The target is the ribonuclease P protein component from Prevotellaceae.

Target sequence: MFPLRVVYLLTDQPDGDLQHVVPVKMMVSVSKRHFKRAVKRNRVKRQVREAYRQNKEIVVSSMADSPNRQLLLGFIWMSDELHDTDTVERSMQVLLKRVADKL

Starting nanobody, numbered sequentially rather than by an antibody scheme: QVQLAESGGGLVQPGGSLRLSCSASGGDFIWYLFGWYRQAPGKQRELVASIFGFGNTNTNYADSVKGRFTISRDNVEKRVYLEMNNLKPEDTAVYYCNAEKNDDEYWGQGTQVTVSS

Predicted complex (target, then binder):
Amino acid sequence: MFPLRVVYLLTDQPDGDLQHVVPVKMMVSVSKRHFKRAVKRNRVKRQVREAYRQNKEIVVSSMADSPNRQLLLGFIWMSDELHDTDTVERSMQVLLKRVADKL
Amino acid sequence: QVQLAESGGGLVQPGGSLRLSCSASGGDFIWYLFGWYRQAPGKQRELVASIFGFGNTNTNYADSVKGRFTISRDNVEKRVYLEMNNLKPEDTAVYYCNAEKNDDEYWGQGTQVTVSS
Repeated sequence: MFPLRVVYLLTDQPDGDLQHVVPVKMMVSVSKRHFKRAVKRNRVKRQVREAYRQNKEIVVSSMADSPNRQLLLGFIWMSDELHDTDTVERSMQVLLKRVADKL
Repeated sequence: QVQLAESGGGLVQPGGSLRLSCSASGGDFIWYLFGWYRQAPGKQRELVASIFGFGNTNTNYADSVKGRFTISRDNVEKRVYLEMNNLKPEDTAVYYCNAEKNDDEYWGQGTQVTVSS
């Protein structure tokens, strides 16, 4: 969902202590080809991370049925331009719902 | 932090093939955007191929190598590969493995590829 793309992997929990394991881990990638200046890339990363934080329950709740697994998420910025927070949040919601439907 | 080491370079005839390998140690291998770069004498370093995500489907290639080169990753062995086919003299360069996460960037020492009769 423009301006974001998501990649995901559902993996088994590592061997060892399963207590206090975070069910979902995420990262954000913003390529230098979109923004040469780190301040713009970091602004986008913060915006995407905040959108995830506000909507993460969409996928975290789906992981309740997979207690022995961990979901890894990668969000990829696709635009040469900045976008407003509402646009980024709507994209995040769509992407998280699509991932949850595949779980 | 990740440490990168390239191998597999060498001398090859035009039309030949090589497979470069980059071993990665330390850090969380699966979270990195990996790339191969090359630098010929007197030229600027250029991106050859990159791979992001957890599998081998999110790849990008320079136009000059599309259809001839293939980047891949092995998450178990923590290695990144560059399969180079139908090599040409203009592919002669030092090839570098690169890993990027956020604004942190890591480079290998490089491996020489020479394509010559």

Every structure and outcome here reflects a computed view of the interface, not a laboratory measurement.

## Variant 1: positions 31 and 58

Once W31F in CDR1 and N58F in CDR2 are in the binder, predicted affinity is essentially unchanged. Neither sequence has a reliable placement on the target, so there are no contacts to compare. The starting design remains the running best.

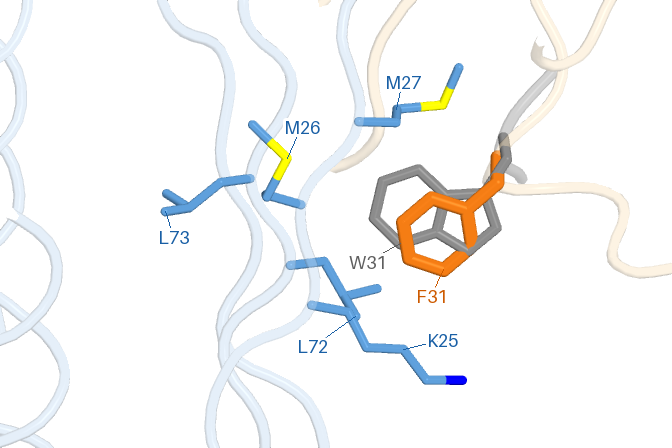
W31F near target K25, M27 and L72, with the old side chain gray, the new one orange and target residues blue. Each close-up shows one of several predicted models, with close polar atoms joined by dashes; only those that persist from model to model count as bonds in the text.

## Variant 2: position 103

The effect of D103N in CDR3 on predicted binding is neutral. Removing the negative charge leaves the binder's position uncertain, and the substitution is set aside.

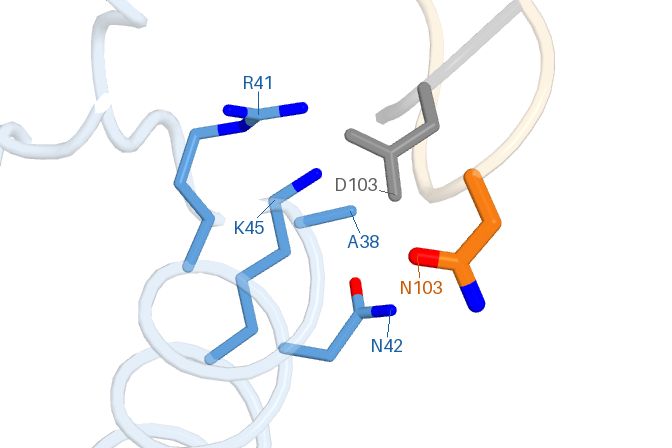
D103N with target A38, R41, N42 and K45.

## Variant 3: positions 30, 31, 103 and 105

Status of I30L, W31Q, D103G and E105L: predicted affinity stays near that of the running best. Losing an aromatic ring in CDR1 and two acids in CDR3 still yields no settled pose. None is kept.

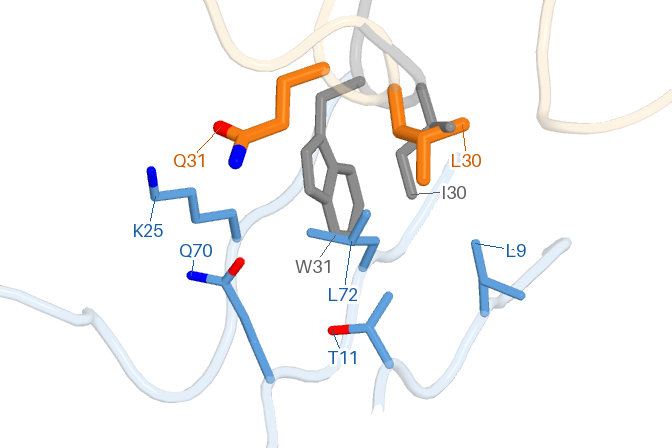
W31Q and I30L near target L9, K25 and L72, with the old binder laid onto the new pose.

## Variant 4: positions 102 and 105

With N102R and E105G in CDR3, modelled target engagement falls below the running best, and both are dropped. The pair makes the loop more positive, which may suit this basic target poorly, but there is no dependable pose to check that against.

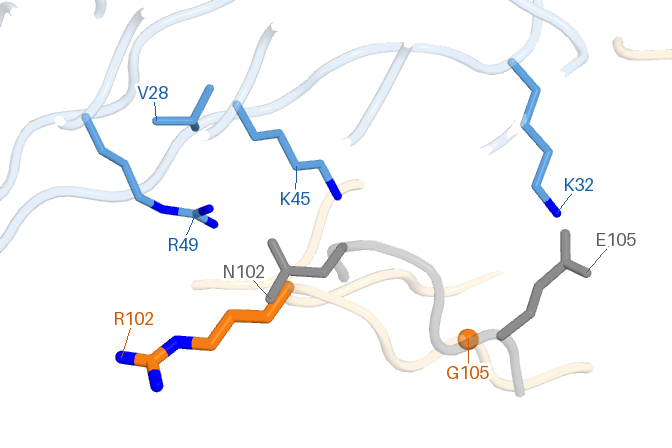
N102R and E105G with target V28, K32, K45 and R49.

## Variant 5: position 53

G53F on the binder: predicted binding rises over the running best. A well-defined pose appears, with the new CDR2 ring lying against V7, M27, S29 and G74 on the target's strands. Glycine has no side chain to cover this largely nonpolar surface, so the phenylalanine probably supplies a missing anchor. G53F is carried forward.

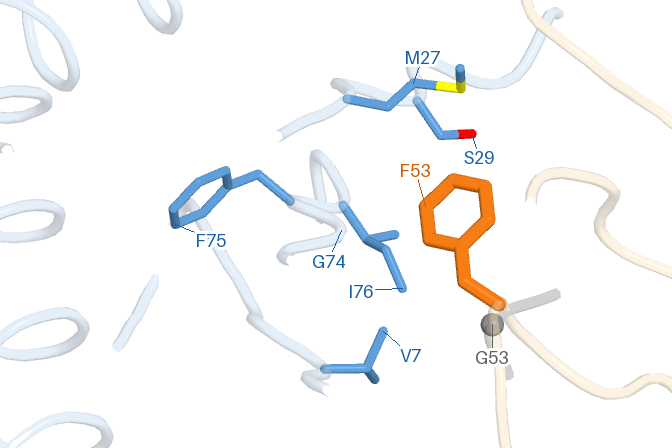
G53F with target V7, M27, S29, G74 and I76.

## Variant 6: positions 53, 54, 101 and 102

Once F53G, F54A, K101S and N102K are in the sequence, predicted affinity is far lower. The defined pose disappears, and with it F53's contacts, F54's contacts with target V7 to L9 and L72 to G74, and K101's with M27. Undoing G53F is a likely contributor, though the other substitutions may add to the loss. All are discarded.

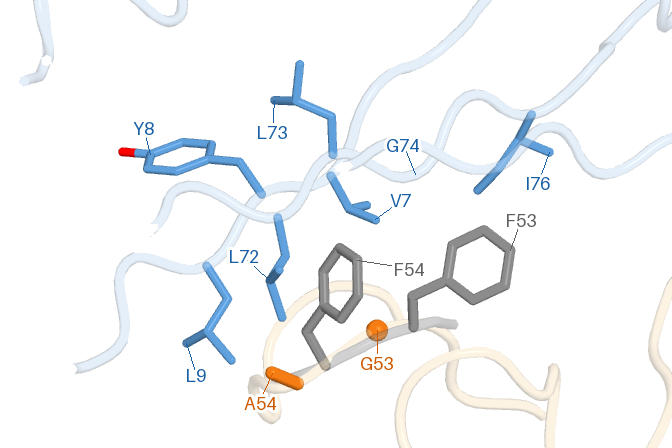
F54A and F53G near target V7, L9, L72 and I76, with the variant laid onto the earlier design's pose.

## Variant 7: position 103

The effect of D103N on predicted binding, now with F53 present, is neutral. The aspartate forms salt bridges with target R41 and K45 and a backbone hydrogen bond with K32. Asparagine instead hydrogen-bonds to N42 and K45, suggesting that this helix accepts a neutral polar partner about as well as an acid. The running best keeps D103.

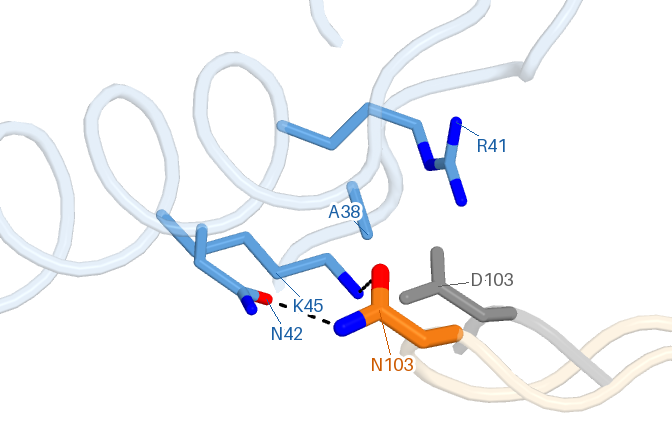
D103N beside target R41, N42 and K45.

## Variant 8: positions 31 and 54

Status of W31F and F54N: predicted affinity is about level with the running best. F31 preserves the tryptophan's contacts with target K25, M26, M27 and L72, whereas N54 retains only V7 from the phenylalanine's broad patch. Other contacts shift, and binder D28 gains a salt bridge with target K25, which may compensate. A ring at 54 appears dispensable here, but neither substitution is kept.

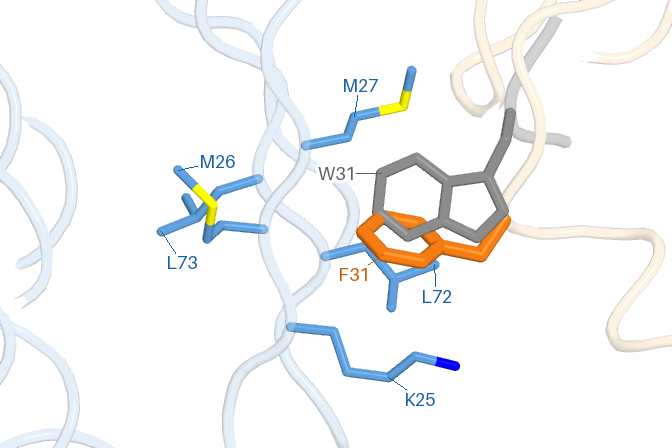
W31F with target K25, M26, M27, L72 and L73.

## Variant 9: position 58

With N58R, modelled target engagement is reduced relative to the running best. The asparagine hydrogen-bonds to target R5 and touches V7, while the arginine variant has no trustworthy pose. Placing a positive charge beside R5 plausibly causes repulsion, and N58 stays.

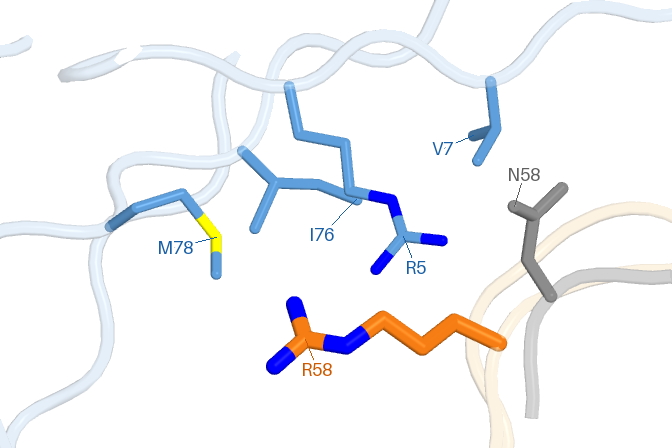
N58R with target R5, V7, I76 and M78.

## Variant 10: position 54

F54K on the binder: predicted binding drops far below the running best, and the pose becomes uncertain. F54 covers a hydrophobic patch that includes target V7, L9 and L72. Since neutral asparagine is tolerated alongside W31F, the likelier problem is the lysine's charge rather than simply the missing ring. F54K is rejected.

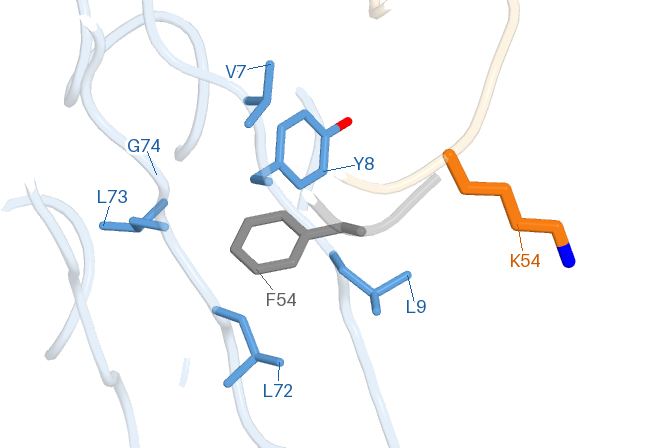
F54K near target V7, Y8, L9 and L72, with the variant laid onto the earlier design's pose.

## Variant 11: position 52

Once F52Y is in CDR2, predicted affinity is higher. The phenylalanine touches target R5, V7 and I76, whereas the tyrosine sits against S29 and I76. Binder N58 shifts from V7 to I76, and N102 reaches M27. No hydrogen bond appears for the added hydroxyl, so the gain may come from subtly different packing. F52Y joins the running best.

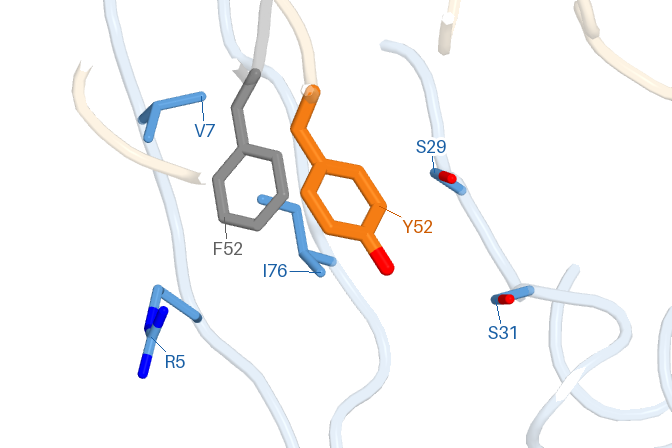
F52Y with target R5, V7, S29, S31 and I76.

## Variant 12: positions 33, 53, 54 and 102

The effect of L33I, F53D, F54N and N102L on predicted binding is strongly negative, and the model can no longer place the binder with confidence. Binder L33 only grazes target S29, while N102 contacts M27 and K45. Swapping the F53 anchor for a charged group on a nonpolar surface is the leading suspect, although it is not tested alone. None is retained.

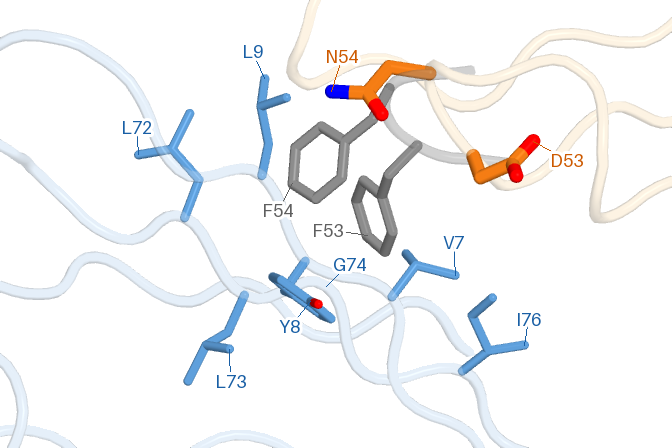
F53D and F54N near target V7, L72, G74 and I76, with the variant laid onto the earlier design's pose.

## Variant 13: positions 50, 54, 58 and 103

Status of S50D, F54L, N58Y and D103N: predicted affinity improves over the running best. Where S50 has no lasting contact, D50 forms a salt bridge with R33 in a basic target loop. L54 covers much of the phenylalanine's patch, without L9 and G74. Y58 replaces a hydrogen bond to target R5 with packing against it, and keeps I76.

In CDR3, N103 trades the K45 salt bridge for hydrogen bonds to target K32, R41, N42 and K45. Binder E100 gains one to the K32 backbone, while N102 loses its contacts. The credit cannot be divided from this comparison, and all four are carried forward.

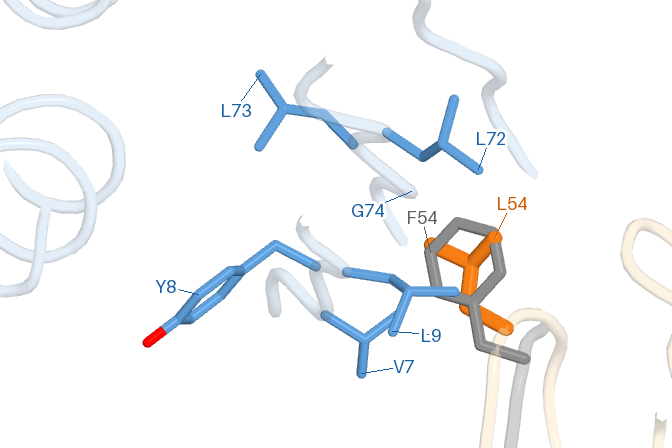
F54L with target V7, Y8, L9, L72, L73 and G74.

## Variant 14: positions 54 and 103

With L54R and N103K, modelled target engagement is far below the running best, and no reliable pose remains. Arginine brings a charge to the hydrophobic patch, echoing F54K. Lysine replaces a hydrogen-bonding partner of target R41 and K45 with a like charge. Either could be responsible, and both are dropped.

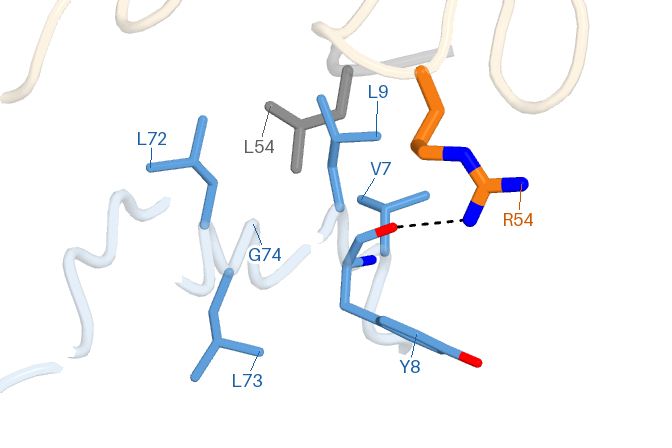
L54R with target V7, Y8, L9 and L72 to G74.

## Variant 15: positions 56 and 101

N56G and K101L on the binder: predicted binding goes up against the running best. Position 56 makes no persistent contact before or after, so any effect there may come through CDR2's shape. L101 touches target M27 as the lysine does, but offers an uncharged partner for the methionine. Binder L54 also reaches L9 and E100 gains a salt bridge with R33, while N103 loses its bond to K45. The pair is kept, with their separate contributions unknown.

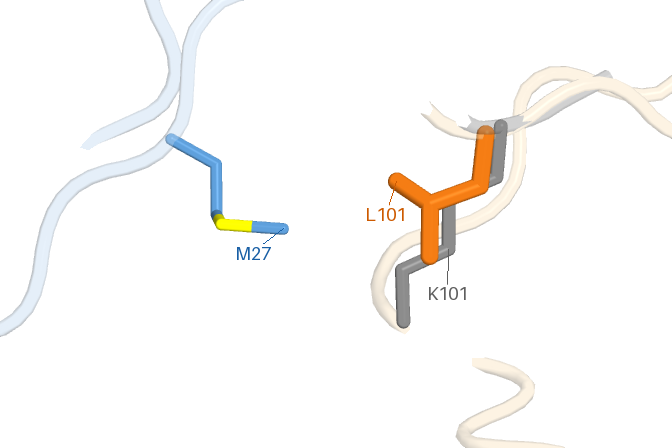
K101L beside target M27.

## Variant 16: position 54

Once L54F is in the sequence, predicted affinity is lower. The ring keeps leucine's contacts and adds target L73 and G74, but binder E100 loses a hydrogen bond to target S31. The contacts do not clearly explain the decline, though leucine may fit this pose with less strain. Touching more residues is no guarantee of improvement, and L54 stays.

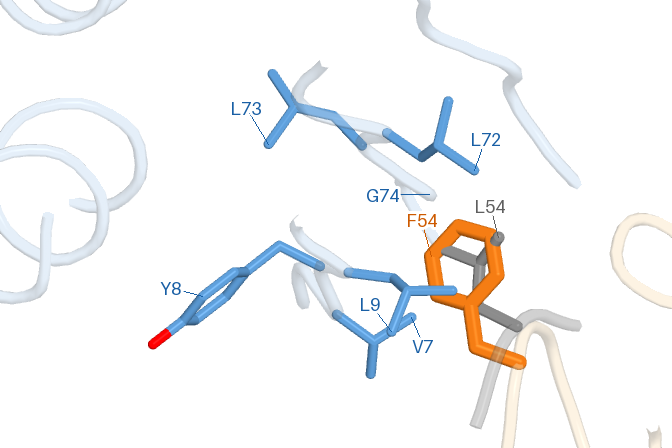
L54F with target V7, Y8, L9, L72, L73 and G74.

## Variant 17: position 57

The effect of T57S on predicted binding is neutral. Both side chains only brush target V7, so the methyl group seems to matter little. Binder Y52 gains a hydrogen bond to target R33 as E100 loses its salt bridge there. T57 is retained.

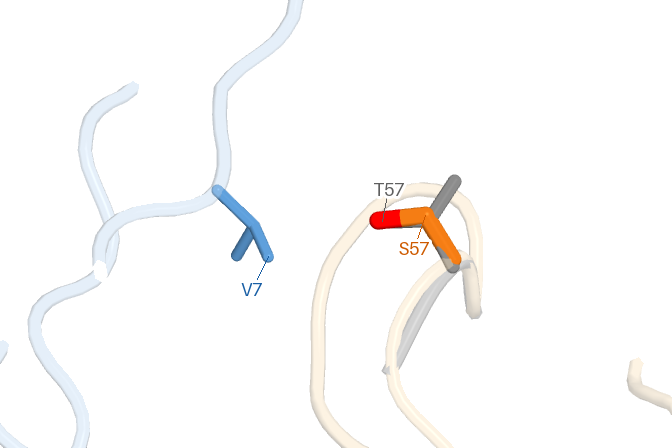
T57S beside target V7.

## What the target wants

The best design overall is variant 15, carrying S50D, F52Y, G53F, F54L, N56G, N58Y, K101L and D103N. Its interface is confidently modelled, and it is predicted to bind far better than the start.

Final sequence: QVQLAESGGGLVQPGGSLRLSCSASGGDFIWYLFGWYRQAPGKQRELVADIYFLGGTYTNYADSVKGRFTISRDNVEKRVYLEMNNLKPEDTAVYYCNAELNNDEYWGQGTQVTVSS

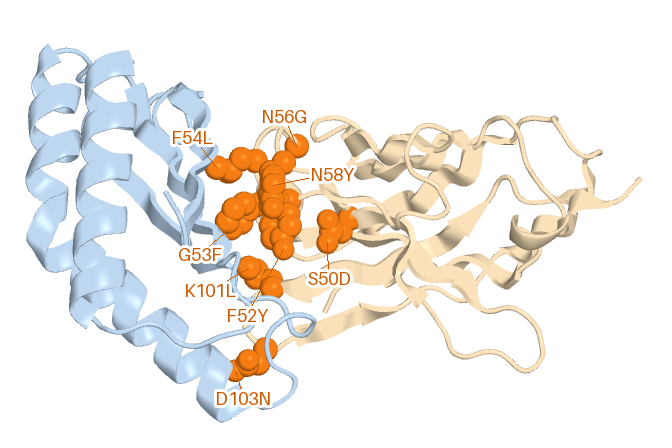
The final complex, with the target pale blue, the binder pale orange and side chains that differ from the start as orange spheres.

The predictions favor hydrophobic coverage of the target's strands, centered on binder F53 against V7, M27, S29, G74 and I76. Tyrosine is preferred over phenylalanine at 52, and leucine over phenylalanine at 54. Binder W31, Y58 and L101 extend this coverage, though their individual value is not established.

Around that core, the modelled interface pairs acidic and polar side chains with the target's basic loop and helix. Binder D50 and E100 form salt bridges with R33, which framework Y37 and L47 also contact, and binder E105 pairs with K32. At 103, asparagine or aspartate suits the helix around target R41 and N42.

The predictions argue against giving up the ring at 53 and against positive charge at 54 or 58. Added positive charge at 102 or 103 also looks unfavorable, although it is only tested alongside other substitutions.